A surface that mixes nonpolar side chains with acids and amides poses a two-sided problem: a binder has to cover the greasy parts without stripping polar groups of water and leaving them unpaired. The helices and loops of this site, on a SUI1 domain-containing protein from Pentapetalae, form such a surface. The binder is a nanobody, and residues are numbered sequentially along each chain, not by an antibody convention. All structures and effects on binding reported here come from computation, not from experiment.

Target sequence: MIGSEIEIPTHFDPFTEAKELGGVGAKEYIHIRIQQRNGKKKLTTVQGLKELGLEKILKDLKKELCCNGNVVQDKEHGKIIQLQGDHRKNVSQLLVQAGLVMKDQIKIHGF

Starting nanobody: EVQLVESGGGVVQPGGSLRLSCVASRIPGFFPQFAWYRQTPGNQRDWLATINYYGREKYADSVKGRFTVSRDNAKNTVYLQMNSLRPEDTALYYCRDRVGDYWGQGTLVTVSS

Here is the predicted structure of the unmutated complex.
């Protein structure tokens, strides 16, 4: 198929918006990590997600990923979502699809 | 595959209202973010409004206060309530999802006296 379709740009595209007003810009990231303690199953953690209602987001993630999880409070990093298992890629994809974060605002650690 | 079908367009007098619908079918993923755009002939598509899965709305300045986006996740449907319509709102209106980056045929809104 010949791809001669004209790409029609938009002046403002909310799917690529990355910056909040009044801050240092879009330097803050959502960090998705893998964590494992001795003798325990792996955990996926999501740090830095600044949404109200993280419990509802957690509920949807647990349902979609078929896993256990919780939200814990960290003194330095605030609320952190924990999911049983290694769900780093799937969590990243779901958060972007839901419109909670942009793809370039996510850092995935621990390959 | 994901398909988007816009409807609800029509002819309305200035100052009138219309409610557009966008039905998403065969959605293989969850948590879709949707946006509304419009286009006049020979021009770029203009973004109007966005709504994420959890109901967070954003609006272009040109329509803020007149247009309202909403969604019904049980029906996989996104709405655009357009109030206080003006002749310059005449355009072909499109719904877009983030997963498929898909554009349908759109629904025509004509605002004329």
């Amino acid at each position: 198929m010949i791809g001669s379709e004209i790409e029609i740009p938009t002046h403002f595209d909310p799917f690529t918006e990355a910056k909040e007003l009044g801050g240092v810009g879009a330097k803050e990231y959502i960090h998705i990590r893998i964590q494992q303690r001795n003798g325990k199953k792996k955990l996926t953690t999501v740090q830095g997600l600044k949404e109200l209602g993280l419990e509802k987001i957690l509920k949807d993630l647990k349902k979609e990923l078929c896993c256990n999880g919780n939200v814990v409070q960290d003194k330095e990093h605030g609320k952190i979502i924990q999911l049983q298992g290694d769900h780093r890629k799937n969590v990243s994809q779901l958060l972007v699809q839901a419109g909670l974060v942009m793809k370039d605002q996510i850092k995935i650690h621990g390959f | 595959e994901v398909q988007l079908v816009e409807s609800g367009g029509g002819v309305v007098q200035p100052g009138g209202s219309l409610r557009l619908s966008c039905v998403a079918s065969r959605i293989p993923g969850f948590f879709p973010q949707f946006a509304w755009y419009r286009q006049t002939p020979g021009n770029q598509r203009d973004w109007l409004a966005t709504i994420n899965y959890y109901g967070r709305e954003k609006y272009a300045d040109s329509v803020k206060g007149r247009f309202t986006v909403s969604r019904d996740n049980a029906k996989n449907t996104v709405y655009l309530q357009m109030n206080s319509l003006r002749p310059e709102d005449t355009a072909l209106y499109y719904c877009r999802d983030r997963v498929g980056d898909y554009w349908g045929q759109g629904t025509l809104v004509t605002v004329s006296s």

The starting design, which serves as the first lead, has no reliable modelled position on the target, so its residues cannot be assigned contacts. The first mutant combines N52->L in CDR2 with R98->L in CDR3. In this variant, the interaction with the target is predicted to be weakened. Its placement is also uncertain. Losing an amide or a positive charge could be responsible, but the two are not separated.

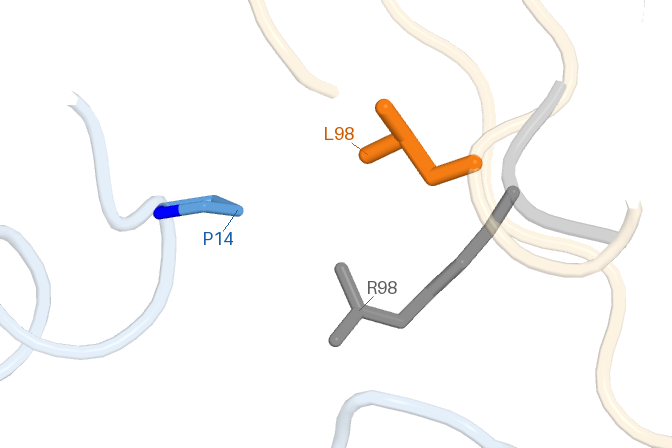
R98->L near target P14, with the old binder laid onto the new pose and the old side chain in gray, the new one in orange and target residues in blue. In every panel, a dashed line is a polar contact in that particular model; the text goes by what most predictions agree on, which may be fewer bonds.

R56->N replaces a long CDR2 cation, without assignable contacts, by a short neutral amide. Predicted binding holds steady versus the current lead, which is retained. The pose remains unresolved, and nothing suggests that this arginine is essential.

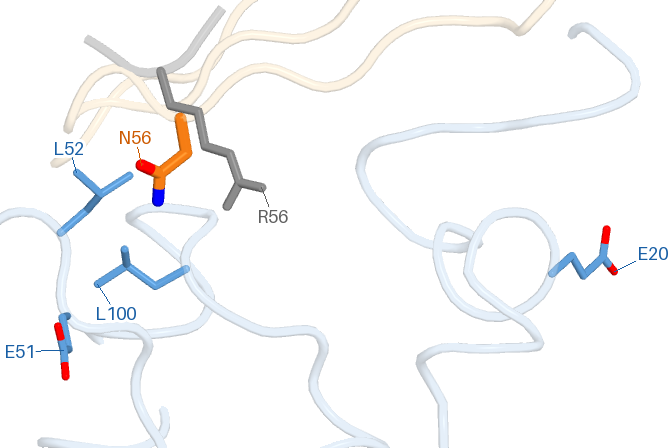
R56->N with target E20, E51, L52 and L100.

The next mutant carries Q33->V in CDR1 with Y53->H and Y54->I in CDR2, again at positions with no known partners. Together they leave the nanobody a weaker predicted binder. No dependable pose emerges to show whether the loss of the amide or of either tyrosine matters.

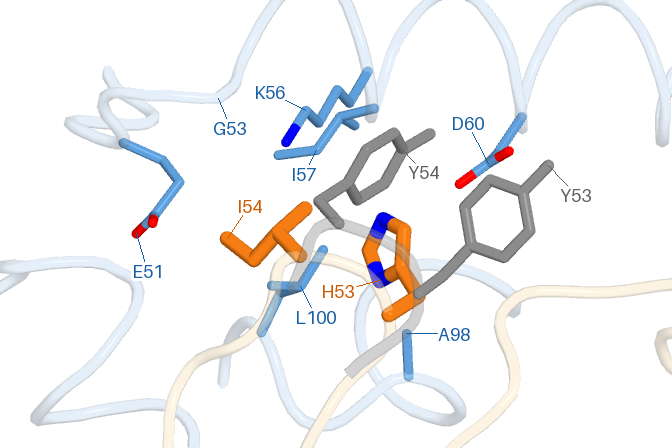
Y54->I and Y53->H with target residues including K56, I57, D60 and A98.

R98->E reverses the charge at a CDR3 position whose contacts are still undefined. In this variant, the modelled interaction is weakened. There is no credible pose to inspect, but both leucine and glutamate have now appeared here in poorer mutants, which suggests that the positive charge is useful.

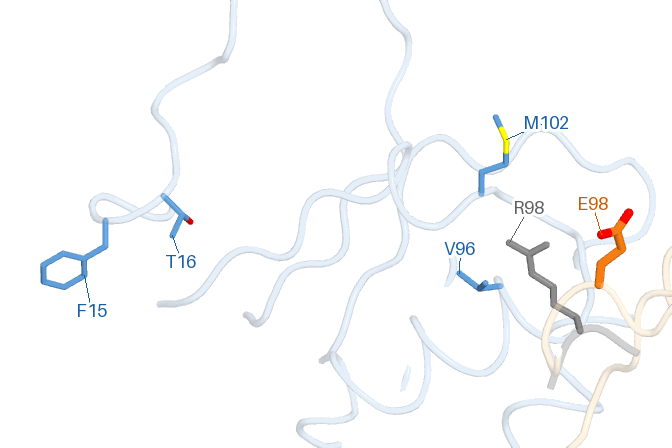
R98->E with target F15, T16, V96 and M102.

R98->K exchanges the same arginine for another cation. Computed binding is about level with the current lead, and the replacement is not adopted. The lysine only grazes target V96. Its tolerance fits a preference for positive charge at this position.

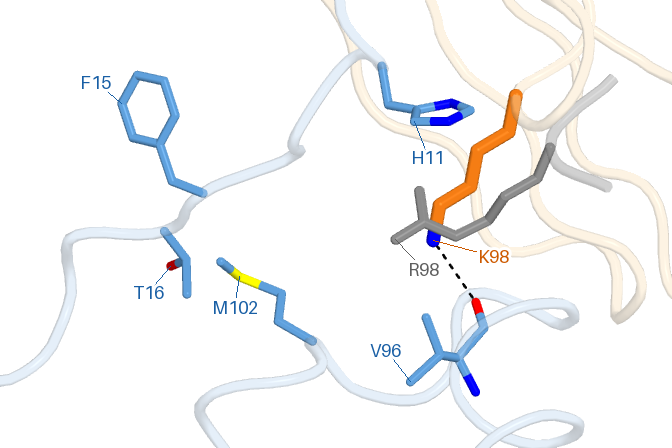
R98->K with target H11, F15, T16, V96 and M102.

F30->G removes a CDR1 aromatic side chain with no established contacts. This makes the nanobody a stronger predicted binder, and the mutant becomes the current lead. The model now has a defined pose, with G30 lying lightly against target E64 and Q97. Such slight contact hardly explains the gain; more probably, lost bulk or added backbone freedom lets the loop settle onto the target.

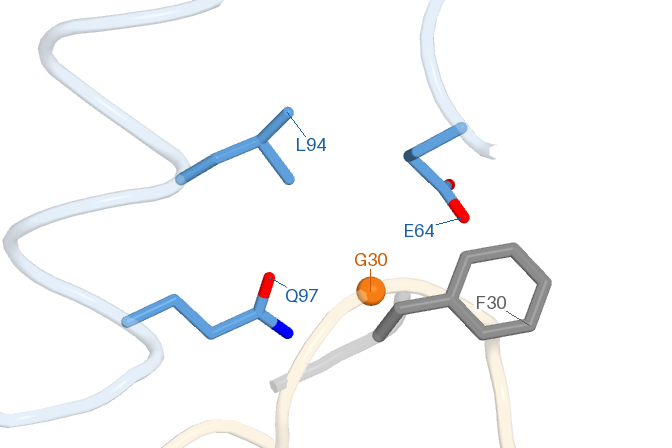
F30->G with target E64, L94 and Q97.

G29->S in CDR1 is combined with V99->Y and G100->N in CDR3. In the current lead, the G29 backbone hydrogen-bonds to target Q97, V99 rests against that same glutamine, and G100 has no stable partner. The interaction is predicted to be strengthened, and all three replacements are carried forward. S29 keeps the backbone bond, Y99 lies against Q97, and N100 brushes it. Fuller enclosure of the glutamine may help, although no single replacement can be credited.

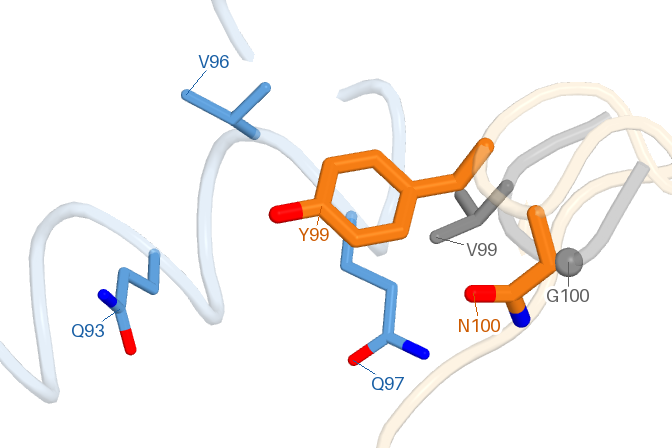
V99->Y and G100->N with target Q93, V96 and Q97.

P28->I replaces a CDR1 proline that makes no persistent contact with the target. Predicted binding improves over the current lead, and the isoleucine is kept. It makes only marginal contact with target Q97, so the benefit may come from releasing proline's constraint on the loop backbone.

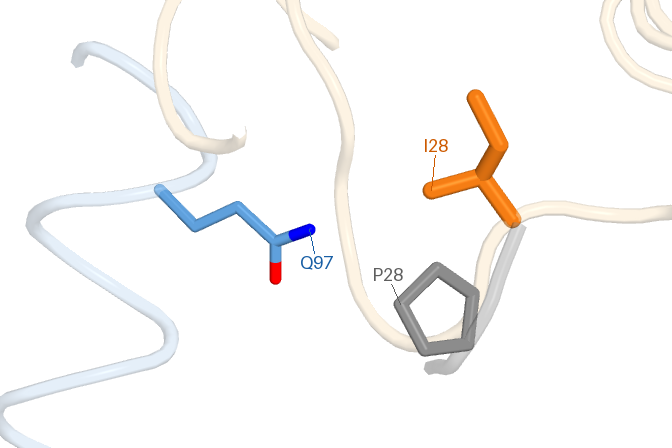
P28->I near target Q97, with the old binder laid onto the new pose.

The next mutant combines S29->D, F31->Y and Y99->F. S29 supplies a backbone bond to target Q97, and Y99 covers target V96 and Q97. F31 sits among target D60, L61, E64, L94 and A98, while its backbone bonds to Q97 and to the A98 backbone. The replacements leave a far weaker predicted binder, with no reliable pose. A hydroxyl forced in beside the leucines, or a new carboxylate near an acidic helix, could be costly, but neither is isolated from the change at position 99.

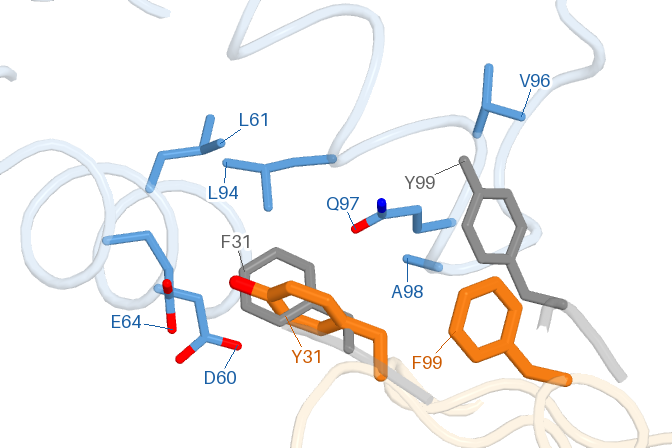
F31->Y and Y99->F with target residues including L61, L94, V96 and Q97.

P32->V alters the CDR1 proline next to F31, which itself only skims target Q97. In this variant, the computed interaction is greatly weakened. The pose shifts: V32 packs against Q97, and binder Q33 gains a backbone-to-backbone bond with Q97 and contact with target G99. However, S29 loses its bond to Q97, and F31 loses both its contact with L61 and its backbone bond to A98. The proline probably holds the loop in a shape that serves its neighbours.

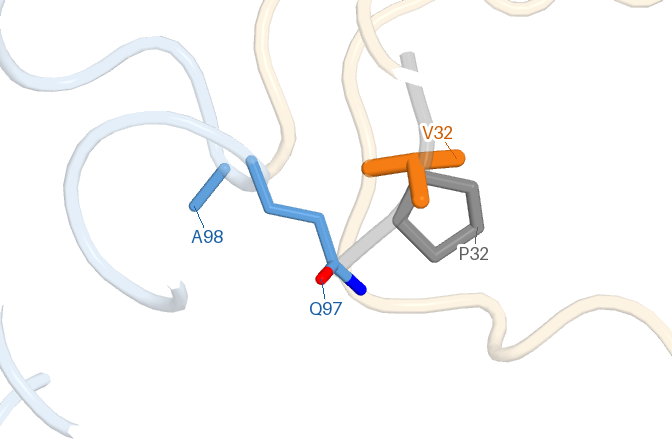
P32->V with target Q97 and A98.

F31->V shrinks the side chain lodged against target D60, L61, E64, L94 and A98. Predicted binding deteriorates sharply versus the current lead, and the model no longer settles on a pose. Valine is nonpolar but short and branched, and presumably cannot fill the space the ring occupies. This single replacement marks F31 as a likely anchor.

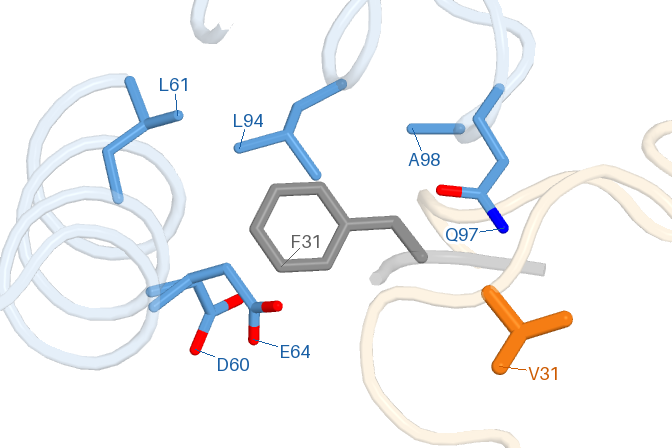
F31->V with target D60, L61, E64, L94, Q97 and A98, with the variant laid onto the earlier design's pose.

Y99->E puts an acid in place of the CDR3 ring that covers target V96 and Q97. The result is a weaker predicted binder. E99 retains only a glancing contact with Q97, and the pose moves, bringing binder Q33 against target G99 and binder A35 against target F15. These gains do not compensate, plausibly because a carboxylate is a poor cover for this uncharged patch.

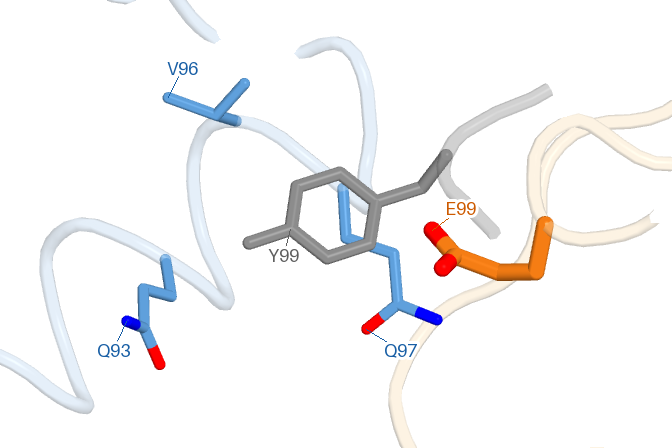
Y99->E with target Q93, V96 and Q97.

P32->K is combined with T50->S and Y53->L in CDR2. P32 lightly contacts target Q97, T50 rests on target F15, and Y53 lies against target A98, with a hydrogen bond between their backbones. In this variant, the modelled interaction is much weakened, and no trustworthy pose remains. Given the valine result, losing P32 could be enough, so little can be concluded about the CDR2 replacements.

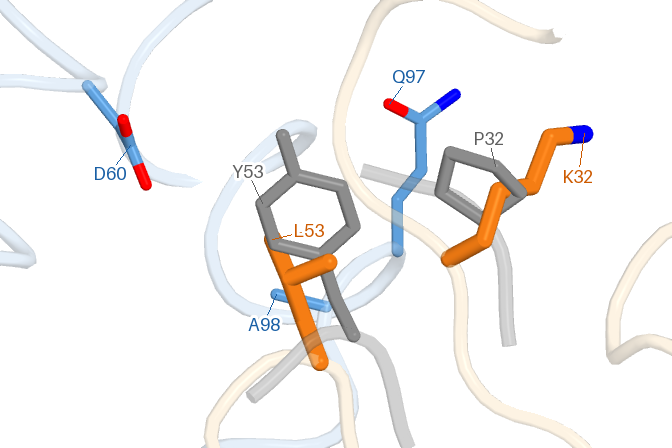
Y53->L and P32->K with target D60, Q97 and A98.

T50->Q lengthens the polar side chain that rests on target F15. Predicted binding is essentially unchanged, and the current lead stays. Q50 contacts the adjacent target P14 instead, apparently trading one modest nonpolar contact for another.

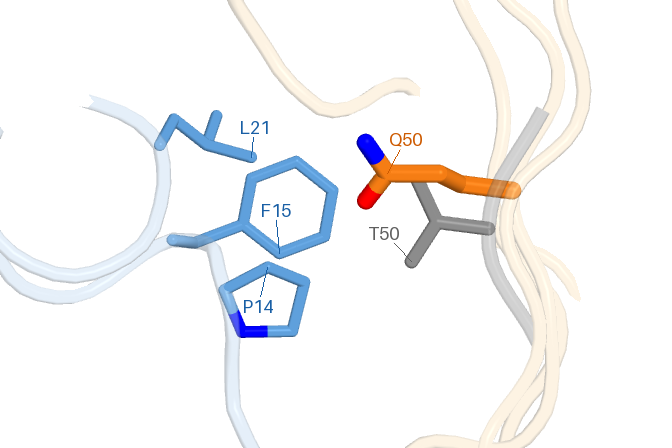
T50->Q with target P14, F15 and L21.

R56->H replaces an arginine that, in the current lead, only just reaches target E51. It leaves an equally good predicted binder and is not adopted. H56 makes faint contact with target E51 and L100, while binder T50 loses contact with F15. Together with the asparagine result, this suggests a permissive position at the edge of the interface.

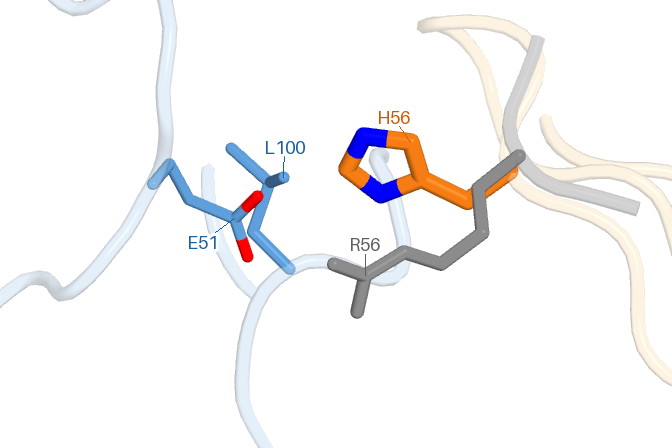
R56->H with target E51 and L100.

P32->R places a long cation where the proline skims target Q97. In this variant, the interaction is predicted to be severely weakened. The pose shifts much as it does with valine: R32 packs against Q97, and binder Q33 gains a backbone-to-backbone bond with Q97 and contact with target G99. Lost are the S29 bond to Q97, the F31 backbone bond to A98 and the Q33 bond to the Q97 backbone. Similar damage from such different side chains points to proline's backbone geometry as the important property.

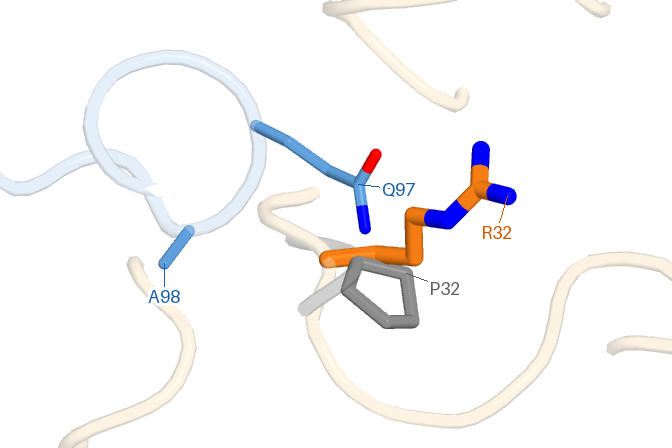
P32->R with target Q97 and A98.

N52->K, Y54->L and K58->N all alter CDR2. N52 lies against target G99 and hydrogen-bonds to its backbone. Y54 covers target K56, I57, D60 and L100 and hydrogen-bonds to D60, while K58 is in slight contact with target P14. Computed binding falls far below the current lead, and the pose becomes indeterminate. Lysine may be too long to reproduce the close fit of N52, but any of the replacements could contribute.

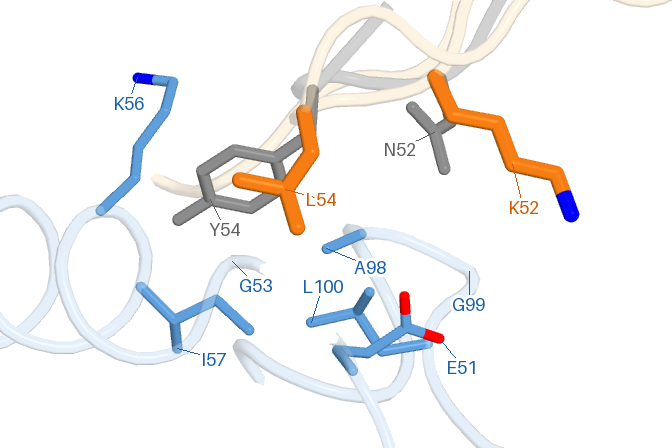
Y54->L and N52->K with target residues including K56, I57, G99 and L100.

Y54->L is next paired with R96->T in CDR3. The tyrosine has the contacts just described, including the bond to target D60, and R96 grazes target T10 and D13. The pair gives a stronger predicted binder, and both are carried forward. L54 fits against target E51, K56, I57 and L100, while T96 has no lasting contact. Binder Y53 now packs against I57 and D60 and takes over the hydrogen bond to D60, although F31 loses contact with E64 and T50 with F15. The smaller leucine may make room for Y53, but its effect is not separated from that of T96. The result also makes N52->K or K58->N the likelier liability in the preceding mutant.

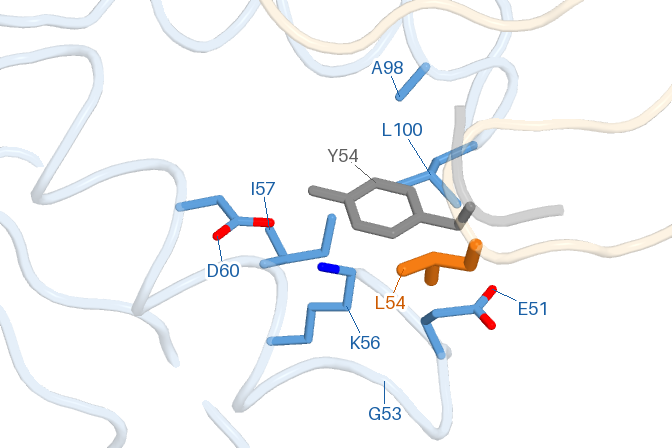
Y54->L with target residues including E51, K56, I57, D60 and L100.

This mutant is the best design overall, carrying P28->I, G29->S, F30->G, Y54->L, R96->T, V99->Y and G100->N. It is predicted to bind far better than the starting nanobody, and its modelled interface is moderately confident.

Final nanobody: EVQLVESGGGVVQPGGSLRLSCVASRIISGFPQFAWYRQTPGNQRDWLATINYLGREKYADSVKGRFTVSRDNAKNTVYLQMNSLRPEDTALYYCTDRYNDYWGQGTLVTVSS

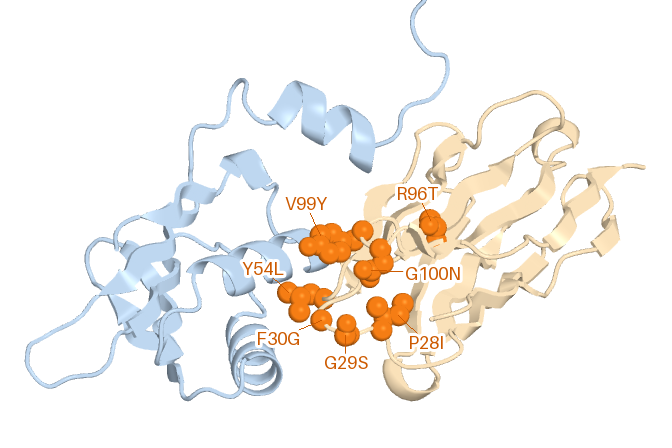
The whole final complex, with the target in pale blue, the binder in pale orange and side chains that differ from the start as orange spheres.

The predictions favor a binder whose CDR1 places a phenylalanine at position 31 against target L61, L94 and A98, with proline at 32 and a small, flexible residue at 30. Target Q97 is the polar hub, accepting or donating hydrogen bonds with the S29 and F31 backbones and with Q33, while Y99 lies against it. In CDR2, the model uses a short amide at 52 for the target G99 backbone, tyrosine at 53 for D60 and A98, and leucine at 54 for I57 and L100. Positions 50 and 56 accept the polar alternatives tried singly, even though R56 forms a salt bridge with target E51 in the final model.

A cation is favored at position 98, where arginine ultimately pairs with target D13 and packs against F15, a ring also covered by binder Q33 and A35. Framework residues, none of them varied, complete the site: Y37 bonds to target D13, Q44 bonds to H11, and W47 covers F12 and P14. The predictions argue against restoring phenylalanine at 30, shrinking F31, replacing P32, or placing an acid at 98 or 99. They also disfavor extra local contact gained at the expense of the CDR1 hydrogen bonds to target Q97 and A98.